# A minibinder against a DUF1902 protein

The target was a DUF1902 domain-containing protein from Oxalicibacterium.

Target sequence: MFIPKISIERLSPGLYGWQVSCSEEVMDRDAGDTSIADCLDHAVDVIPPNVALVEIVYCDAHMATMPVNAVRDKAMEVARQIKSLHSALVETA

Starting minibinder: MSKEIIVLEVEGDKVKPVNAKELSKKELLLLEKVVAVQAESAVRMFLVDVKKKPGEKELTETYPFYTKIGGKTFDIAVTITAERNN

Predicted complex (target, then binder):
Amino acid sequence: MFIPKISIERLSPGLYGWQVSCSEEVMDRDAGDTSIADCLDHAVDVIPPNVALVEIVYCDAHMATMPVNAVRDKAMEVARQIKSLHSALVETA
Amino acid sequence: MSKEIIVLEVEGDKVKPVNAKELSKKELLLLEKVVAVQAESAVRMFLVDVKKKPGEKELTETYPFYTKIGGKTFDIAVTITAERNN
């Protein structure tokens, strides 16, 4: 099974970059988005339509692997989930 | 890759993982927080999906998530069933 990775990086407050990779090979990247949800919206368009699952990494930490269609259809909800997962990781460090 | 399956039944705010015996106390605390976040996220996604089906009396949706804790992968699926008030 082929599972691409969306990596999201906070460059400064309110400024984000994203990257899509597969097996360590970068497929696309960009910077300048102002929210995690915008990063997700742009990154998910890089993923081929027949791919079912995507791994999400935020600030070099694994957040979750989930259906690509959840990211496509519900980017705002996924972005909130990512922030909450990151807070949980920080609180238990 | 080690795969552990967690079966969750969400009735109210209680969530109980099934295969947590082999985690450290810190890893168990993280898992509890992650499951809580994923359950809350599933509710938010359900509210979006419910609005897409305004005429249905009974709705059931399942939201799968996979997470890694302590080098182990957990399959977490949250299933929500709701009835519309007649």
């Amino acid at each position: 099974m082929f599972i691409p990775k969306i990596s999201i990086e906070r460059l400064s407050p309110g400024l984000y970059g994203w990257q899509v990779s597969c097996s360590e090979e970068v497929m696309d990247r960009d910077a300048g988005d102002t929210s995690i949800a915008d990063c997700l919206d742009h990154a998910v368009d890089v993923i081929p339509p027949n791919v079912a699952l995507v791994e999400i990494v935020y600030c070099d930490a694994h957040m979750a692997t989930m259906p690509v269609n959840a990211v496509r259809d519900k980017a705002m909800e996924v972005a909130r989930q990512i922030k909450s997962l990151h807070s949980a990781l920080v609180e238990t460090a | 890759m080690s795969k552990e399956i967690i079966v969750l039944e969400v009735e109210g705010d209680k969530v109980k993982p099934v295969n947590a015996k082999e985690l450290s106390k810190k890893e168990l605390l993280l898992l509890e927080k992650v499951v809580a976040v994923q359950a809350e996220s599933a509710v938010r996604m359900f509210l979006v999906d419910v609005k897409k089906k305004p005429g249905e009396k009974e709705l059931t949706e399942t939201y799968p998530f996979y997470t890694k804790i302590g080098g182990k992968t957990f399959d977490i699926a949250v299933t929500i069933t709701a009835e519309r008030n007649n």

All structures and outcomes here came from computation, so every statement about binding is a prediction with no experiment behind it.

## Around the target's Leu89

With asparagine in place of Leu30, in the binder's first helix, the modelled interface deteriorated sharply. Leucine had rested against the target's Ala88, Leu89 and Thr92, whereas asparagine reached only Leu89, and binder Lys33 lost its salt bridge to target Glu91. A polar amide probably suited this largely nonpolar patch poorly. The starting design remained the template, the best design so far on which each mutant was built.

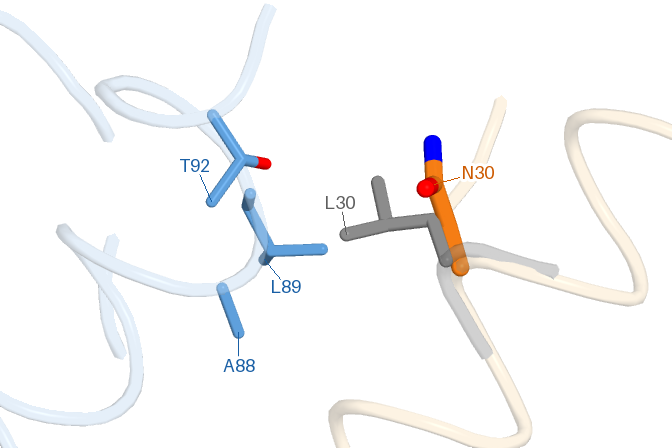
Asparagine (orange) in place of Leu30 (gray), with the target's Ala88, Leu89 and Thr92 in blue. These views use one predicted model apiece and draw its polar contacts as dashes; the text counts only contacts that most of the models share.

Phenylalanine in place of Thr67, in the binder's third strand, improved the modelled interface. Threonine had only grazed the target's His62 and Met63. The ring lay against Met63, Leu85 and Leu89, plausibly filling a hydrophobic space between the target's strand and helix. Binder Gln38 gained a hydrogen bond to target Gln81, and binder Phe65 shifted from Met66 and Gln81 to Ala64 and Leu85. This mutant became the template.

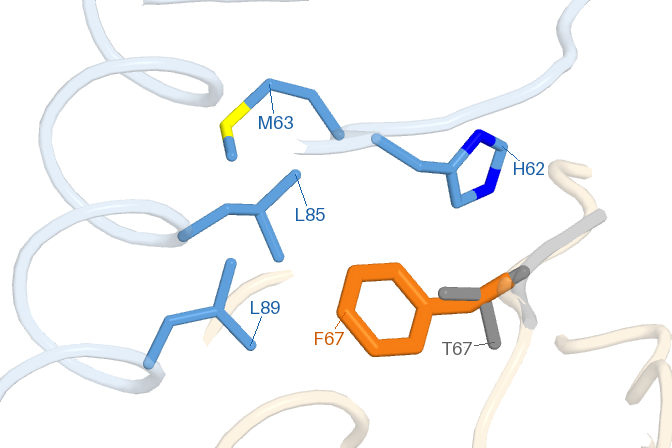
Phenylalanine in place of Thr67, with the target's His62, Met63, Leu85 and Leu89.

## Strand position 65 and its surroundings

Lysine in place of the binder's Phe65 caused a steep deterioration of the modelled interface. No reliable binding mode was predicted, so there were no new contacts to inspect. The ring had covered the target's Ala64 and Leu85, where a charged amine would probably be costly to bury.

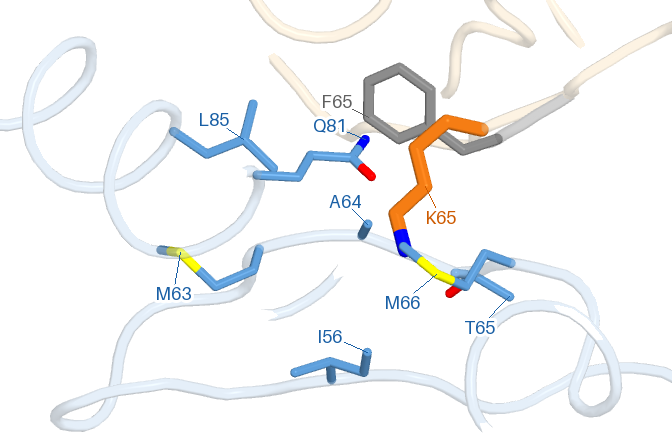
Lysine in place of Phe65, overlaid on the template's pose, with target residues including Ala64, Met66, Gln81 and Leu85.

The next mutant carried tryptophan in place of Arg44, in the first helix, and leucine in place of Phe65. Its modelled interface deteriorated greatly. Arginine had lain against the target's Arg80 despite their like charges. The binder now sat differently, with tryptophan on the target's Leu53, Met66 and Pro67 and Leu65 making no lasting contact. Either mutation could have driven the move.

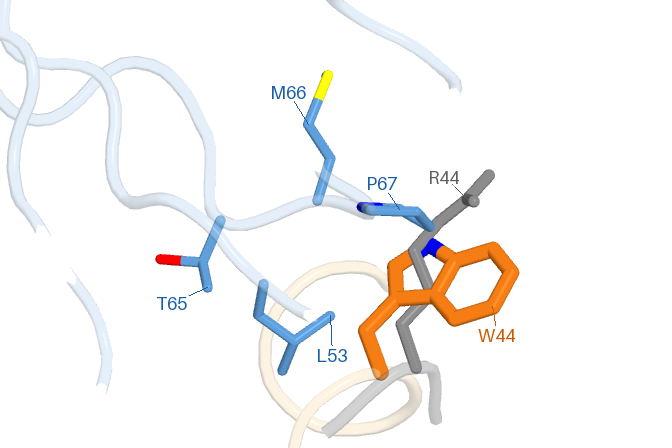
Tryptophan in place of Arg44, with the template overlaid on the new pose, beside the target's Leu53, Thr65, Met66 and Pro67.

When the binder had arginine in place of Phe65 and histidine in place of Tyr66, the modelled interface deteriorated badly. The complex could not be placed with confidence. Tyr66 had leaned on the target's Leu53 and Thr65 and formed a backbone hydrogen bond with Thr65. Histidine could in principle keep that bond, so the loss of nonpolar surface at one or both positions seemed the likelier cause.

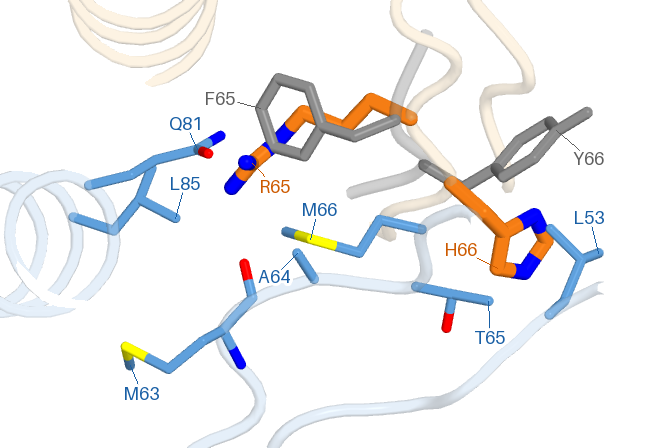
Arginine in place of Phe65 and histidine in place of Tyr66, overlaid on the template's pose, near the target's Leu53, Ala64, Thr65 and Leu85.

## Along the binder's first helix and third strand

Leucine in place of Lys26, together with arginine in place of Lys33, made the modelled interface deteriorate markedly. Binder position 26 only brushed the target's end with either side chain. Arg33 kept the salt bridge to target Glu91 and the contact with Ala88, but not the one with Thr92. Binder Leu29, Leu30 and Phe65 also lost contacts, though Phe67 gained target His62. Preserving the charge pair was evidently not enough.

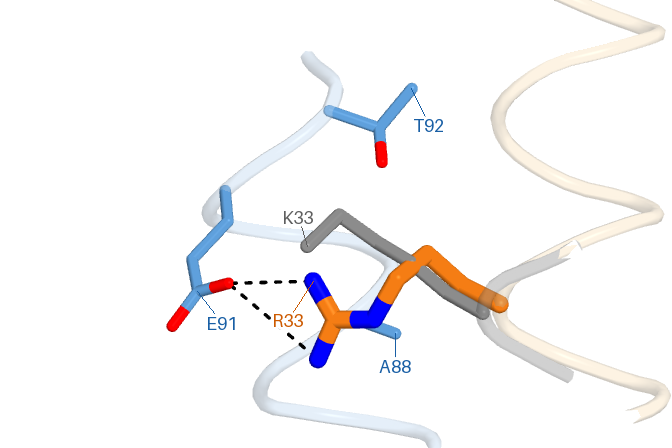
Arginine in place of Lys33, with the target's Ala88, Glu91 and Thr92.

A large deterioration of the modelled interface followed from alanine in place of the binder's Phe67. The prediction gave no dependable pose. A methyl group could hardly span the target's Met63, Leu85 and Leu89 as the ring had, which supported the idea that this site needed bulk.

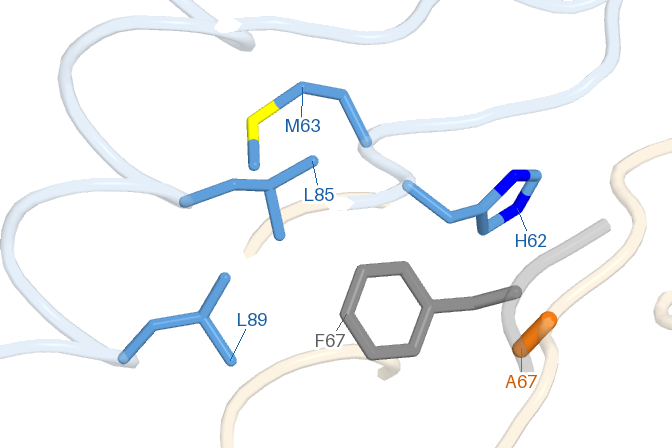
Alanine in place of Phe67, with the target's His62, Met63, Leu85 and Leu89.

With leucine in place of Ser41 and leucine in place of Arg44, both in the binder's helix, the modelled interface deteriorated severely. No trustworthy arrangement emerged. Serine had hydrogen-bonded to the target's Gln81, which leucine's side chain could not do, and the larger group may have crowded the site. Removing the like-charge pairing with target Arg80 did not rescue the mutant.

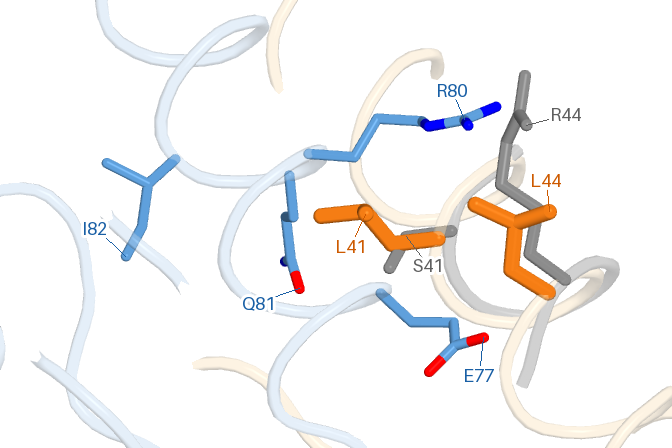
Leucine in place of both Ser41 and Arg44, overlaid on the template's pose, with the target's Glu77, Arg80, Gln81 and Ile82.

Glutamine in place of Arg44, combined with leucine in place of Phe65, led the modelled interface to deteriorate heavily. The binder's position was left uncertain. Glutamine removed the positive charge beside target Arg80, while leucine offered less surface to Ala64 and Leu85. Both mutants containing Leu65 had fared poorly, but both had also lost Arg44, so the causes could not be separated.

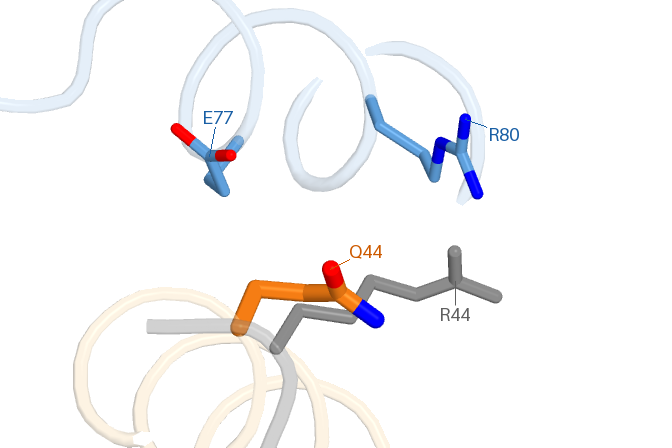
Glutamine in place of Arg44, overlaid on the template's pose, with the target's Glu77 and Arg80.

The modelled interface deteriorated with arginine in place of Lys26 and valine in place of Ser41. Arg26 made fuller contact with the target's Thr92. Valine still touched target Gln81 but had no hydroxyl for the hydrogen bond. Binder Val48 also lost Glu77, and Phe65 lost Leu85. The missing hydroxyl may have contributed, although it was not tested alone.

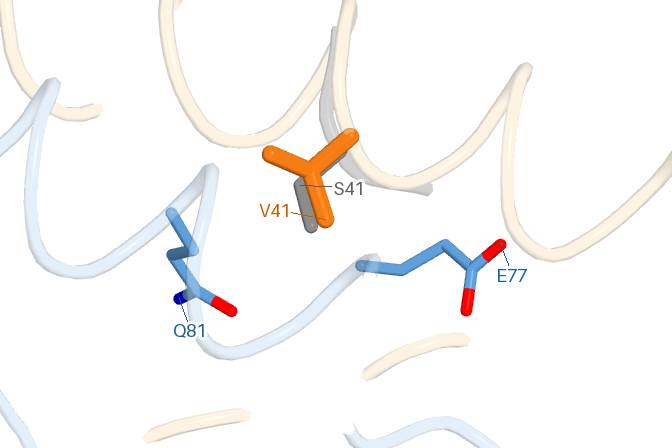
Valine in place of Ser41, with the target's Glu77 and Gln81.

For asparagine in place of Lys26 and valine in place of Phe67, the modelled interface deteriorated by a wide margin. Asn26 made no persistent contact, and Val67 met the target's Ala64 instead of Met63, Leu85 and Leu89. Binder Leu29, Leu30 and Lys33 all lost target Thr92. Valine was probably too short to replace the ring, though the mutation at 26 might also have loosened the helix.

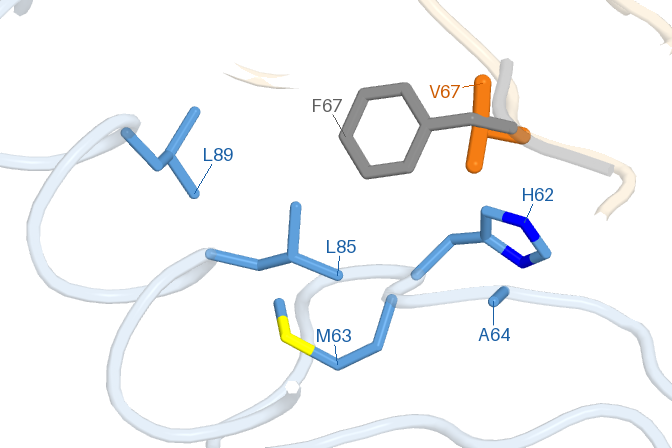
Valine in place of Phe67, with the target's His62, Met63, Ala64, Leu85 and Leu89.

Phenylalanine in place of Asp49 and serine in place of Phe65 brought a major deterioration of the modelled interface. No convincing complex was predicted. The first mutation removed the binder helix's salt bridge to target Lys74, and the second took the ring off Ala64 and Leu85. Either loss might have been sufficient.

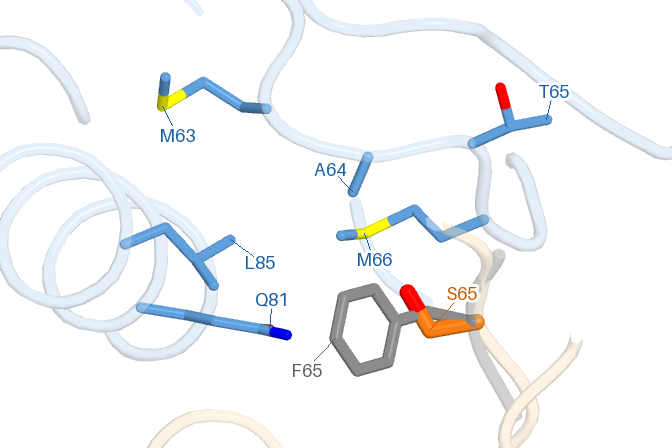
Serine in place of Phe65, overlaid on the template's pose, with target residues including Ala64, Met66, Gln81 and Leu85.

Given phenylalanine in place of the binder's Leu29, the modelled interface deteriorated strongly. Both side chains touched the target's Thr92, so the ring found no new partner. Binder Leu30 and Lys33 lost target Ala88, and Gln38 lost its hydrogen bond to Gln81, although Phe65 regained contact with Gln81. The extra bulk may have nudged the helix out of its fit.

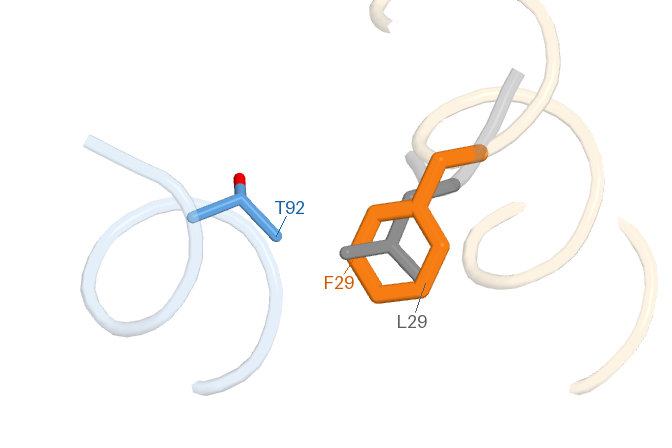
Phenylalanine in place of Leu29, with the target's Thr92.

## Near the target's Gln81 and His62

With threonine in place of Ser41 and phenylalanine in place of Met45, the modelled interface improved. Methionine had touched the target's Lys74 and Glu77, and the ring added Met66, Ala70 and Val78. Thr41 stayed against Gln81 without serine's hydrogen bond, showing that this bond was dispensable here. Binder Arg44 gained target Glu77, Phe67 gained His62, and Lys68 formed a salt bridge with Glu55. Wider hydrophobic contact at 45 was a plausible explanation, but neither mutation was isolated. Both were carried into the new template.

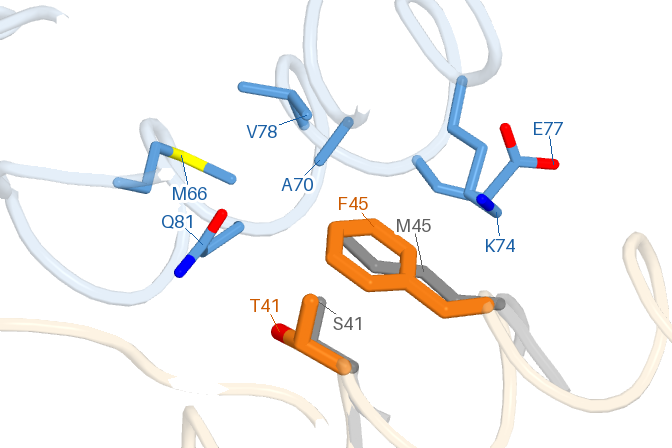
Phenylalanine in place of Met45 and threonine in place of Ser41, with the target's Met66, Ala70, Lys74, Glu77, Val78 and Gln81.

Phenylalanine in place of Gln38, in the same binder helix, made the modelled interface deteriorate. The ring touched the target's Ala64, Gln81 and Leu85 but gave up glutamine's hydrogen bond to Gln81, and binder Val48 lost Glu77. A polar partner for Gln81 appeared to be worth more here than added nonpolar contact.

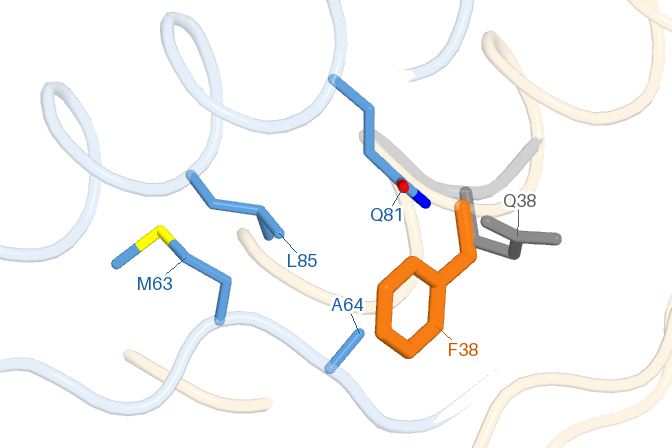
Phenylalanine in place of Gln38, with the target's Met63, Ala64, Gln81 and Leu85.

Alanine in place of Val15 and asparagine in place of Gln38 together improved the modelled interface. Position 15, in the binder's second strand, had no regular contact with the target before or after. Asparagine kept the hydrogen bond to target Gln81 with a shorter side chain. The contacts did not explain the gain or assign it to either mutation. This mutant became the template.

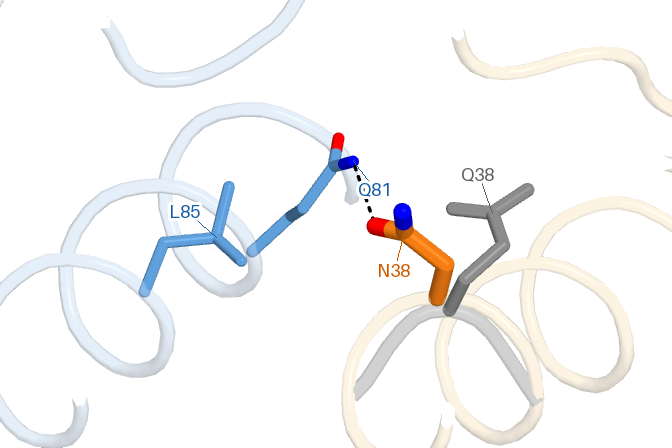
Asparagine in place of Gln38, with the target's Gln81 and Leu85.

The modelled interface deteriorated drastically with arginine in place of Thr41 and glutamate in place of Phe45. The binder no longer had a credible predicted placement. Arginine may have been too long for the space against target Gln81. Glutamate replaced the ring that had covered the target's Ala70, Lys74, Glu77 and Val78, and probably suited neither the nonpolar residues nor the acidic Glu77.

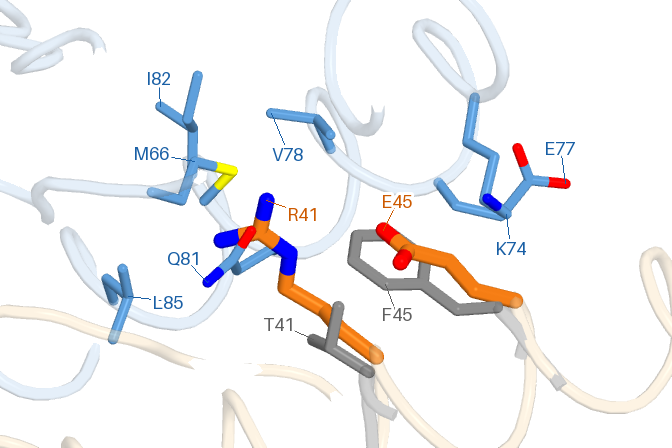
Glutamate in place of Phe45 and arginine in place of Thr41, overlaid on the template's pose, near the target's Lys74, Glu77, Val78 and Gln81.

Leucine in place of Lys33, with arginine in place of Phe67, caused the modelled interface to deteriorate. Leu33 touched the target's Ala88 and Glu91 but lost the salt bridge and the Thr92 contact. In this template Phe67 had lain against target His62 and Met63. Arginine hydrogen-bonded to the backbone of both and stayed against His62, while binder Tyr66 lost Leu53. The new bonds apparently did not offset the combined losses.

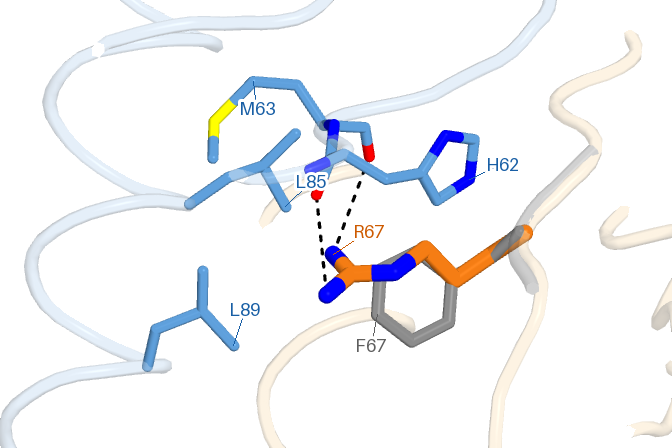
Arginine in place of Phe67, with the target's His62, Met63, Leu85 and Leu89.

## The resulting design and the target's preferences

The best design carried Ala15, Asn38, Thr41, Phe45 and Phe67. Its modelled interface was confidently predicted and greatly improved over the start.

Final sequence: MSKEIIVLEVEGDKAKPVNAKELSKKELLLLEKVVAVNAETAVRFFLVDVKKKPGEKELTETYPFYFKIGGKTFDIAVTITAERNN

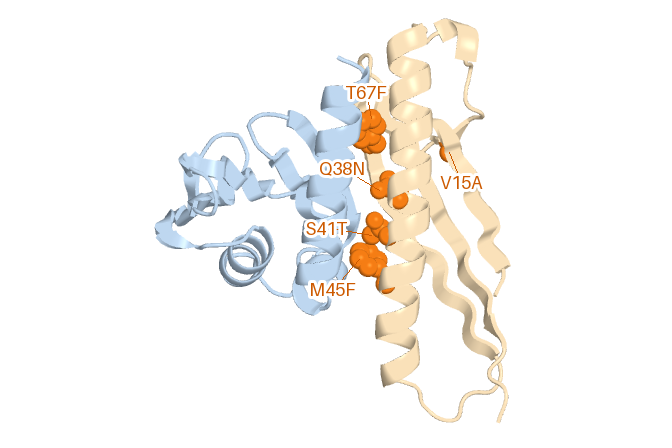
The final complex, with the target in pale blue, the binder in pale orange and the side chains that differ from the start as orange spheres.

The predictions favored a binder helix running along the target's C-terminal helix, beside a strand paired through Tyr66 with the backbone of target Thr65. On that strand they favored aromatic side chains: Phe65 against the target's Met66 and Gln81, Tyr66 against Leu53, and Phe67 against His62 and Met63. Single mutations supported the rings at 65 and 67 most directly, and every mutant that replaced either fared worse.

On the binder helix, the favored pattern began with aliphatic Leu29, Leu30, Val34 and Val37 over the target's stretch from Gln81 to Thr92. A short amide at 38 bonded to target Gln81, with a small residue at 41 alongside. Phe45 covered the patch around target Ala70 and Val78, though its benefit was seen only together with Thr41. Salt bridges joined binder Lys33 to target Glu91, Asp49 to Lys74, and Lys68 to Glu55.

The predictions argued against a polar residue at binder position 30, charge at 65, small side chains at 67, and added rings at 29 or 38. Long side chains at 41 and replacements of Arg44 also fared poorly, but only in paired mutations, so those warnings were less certain.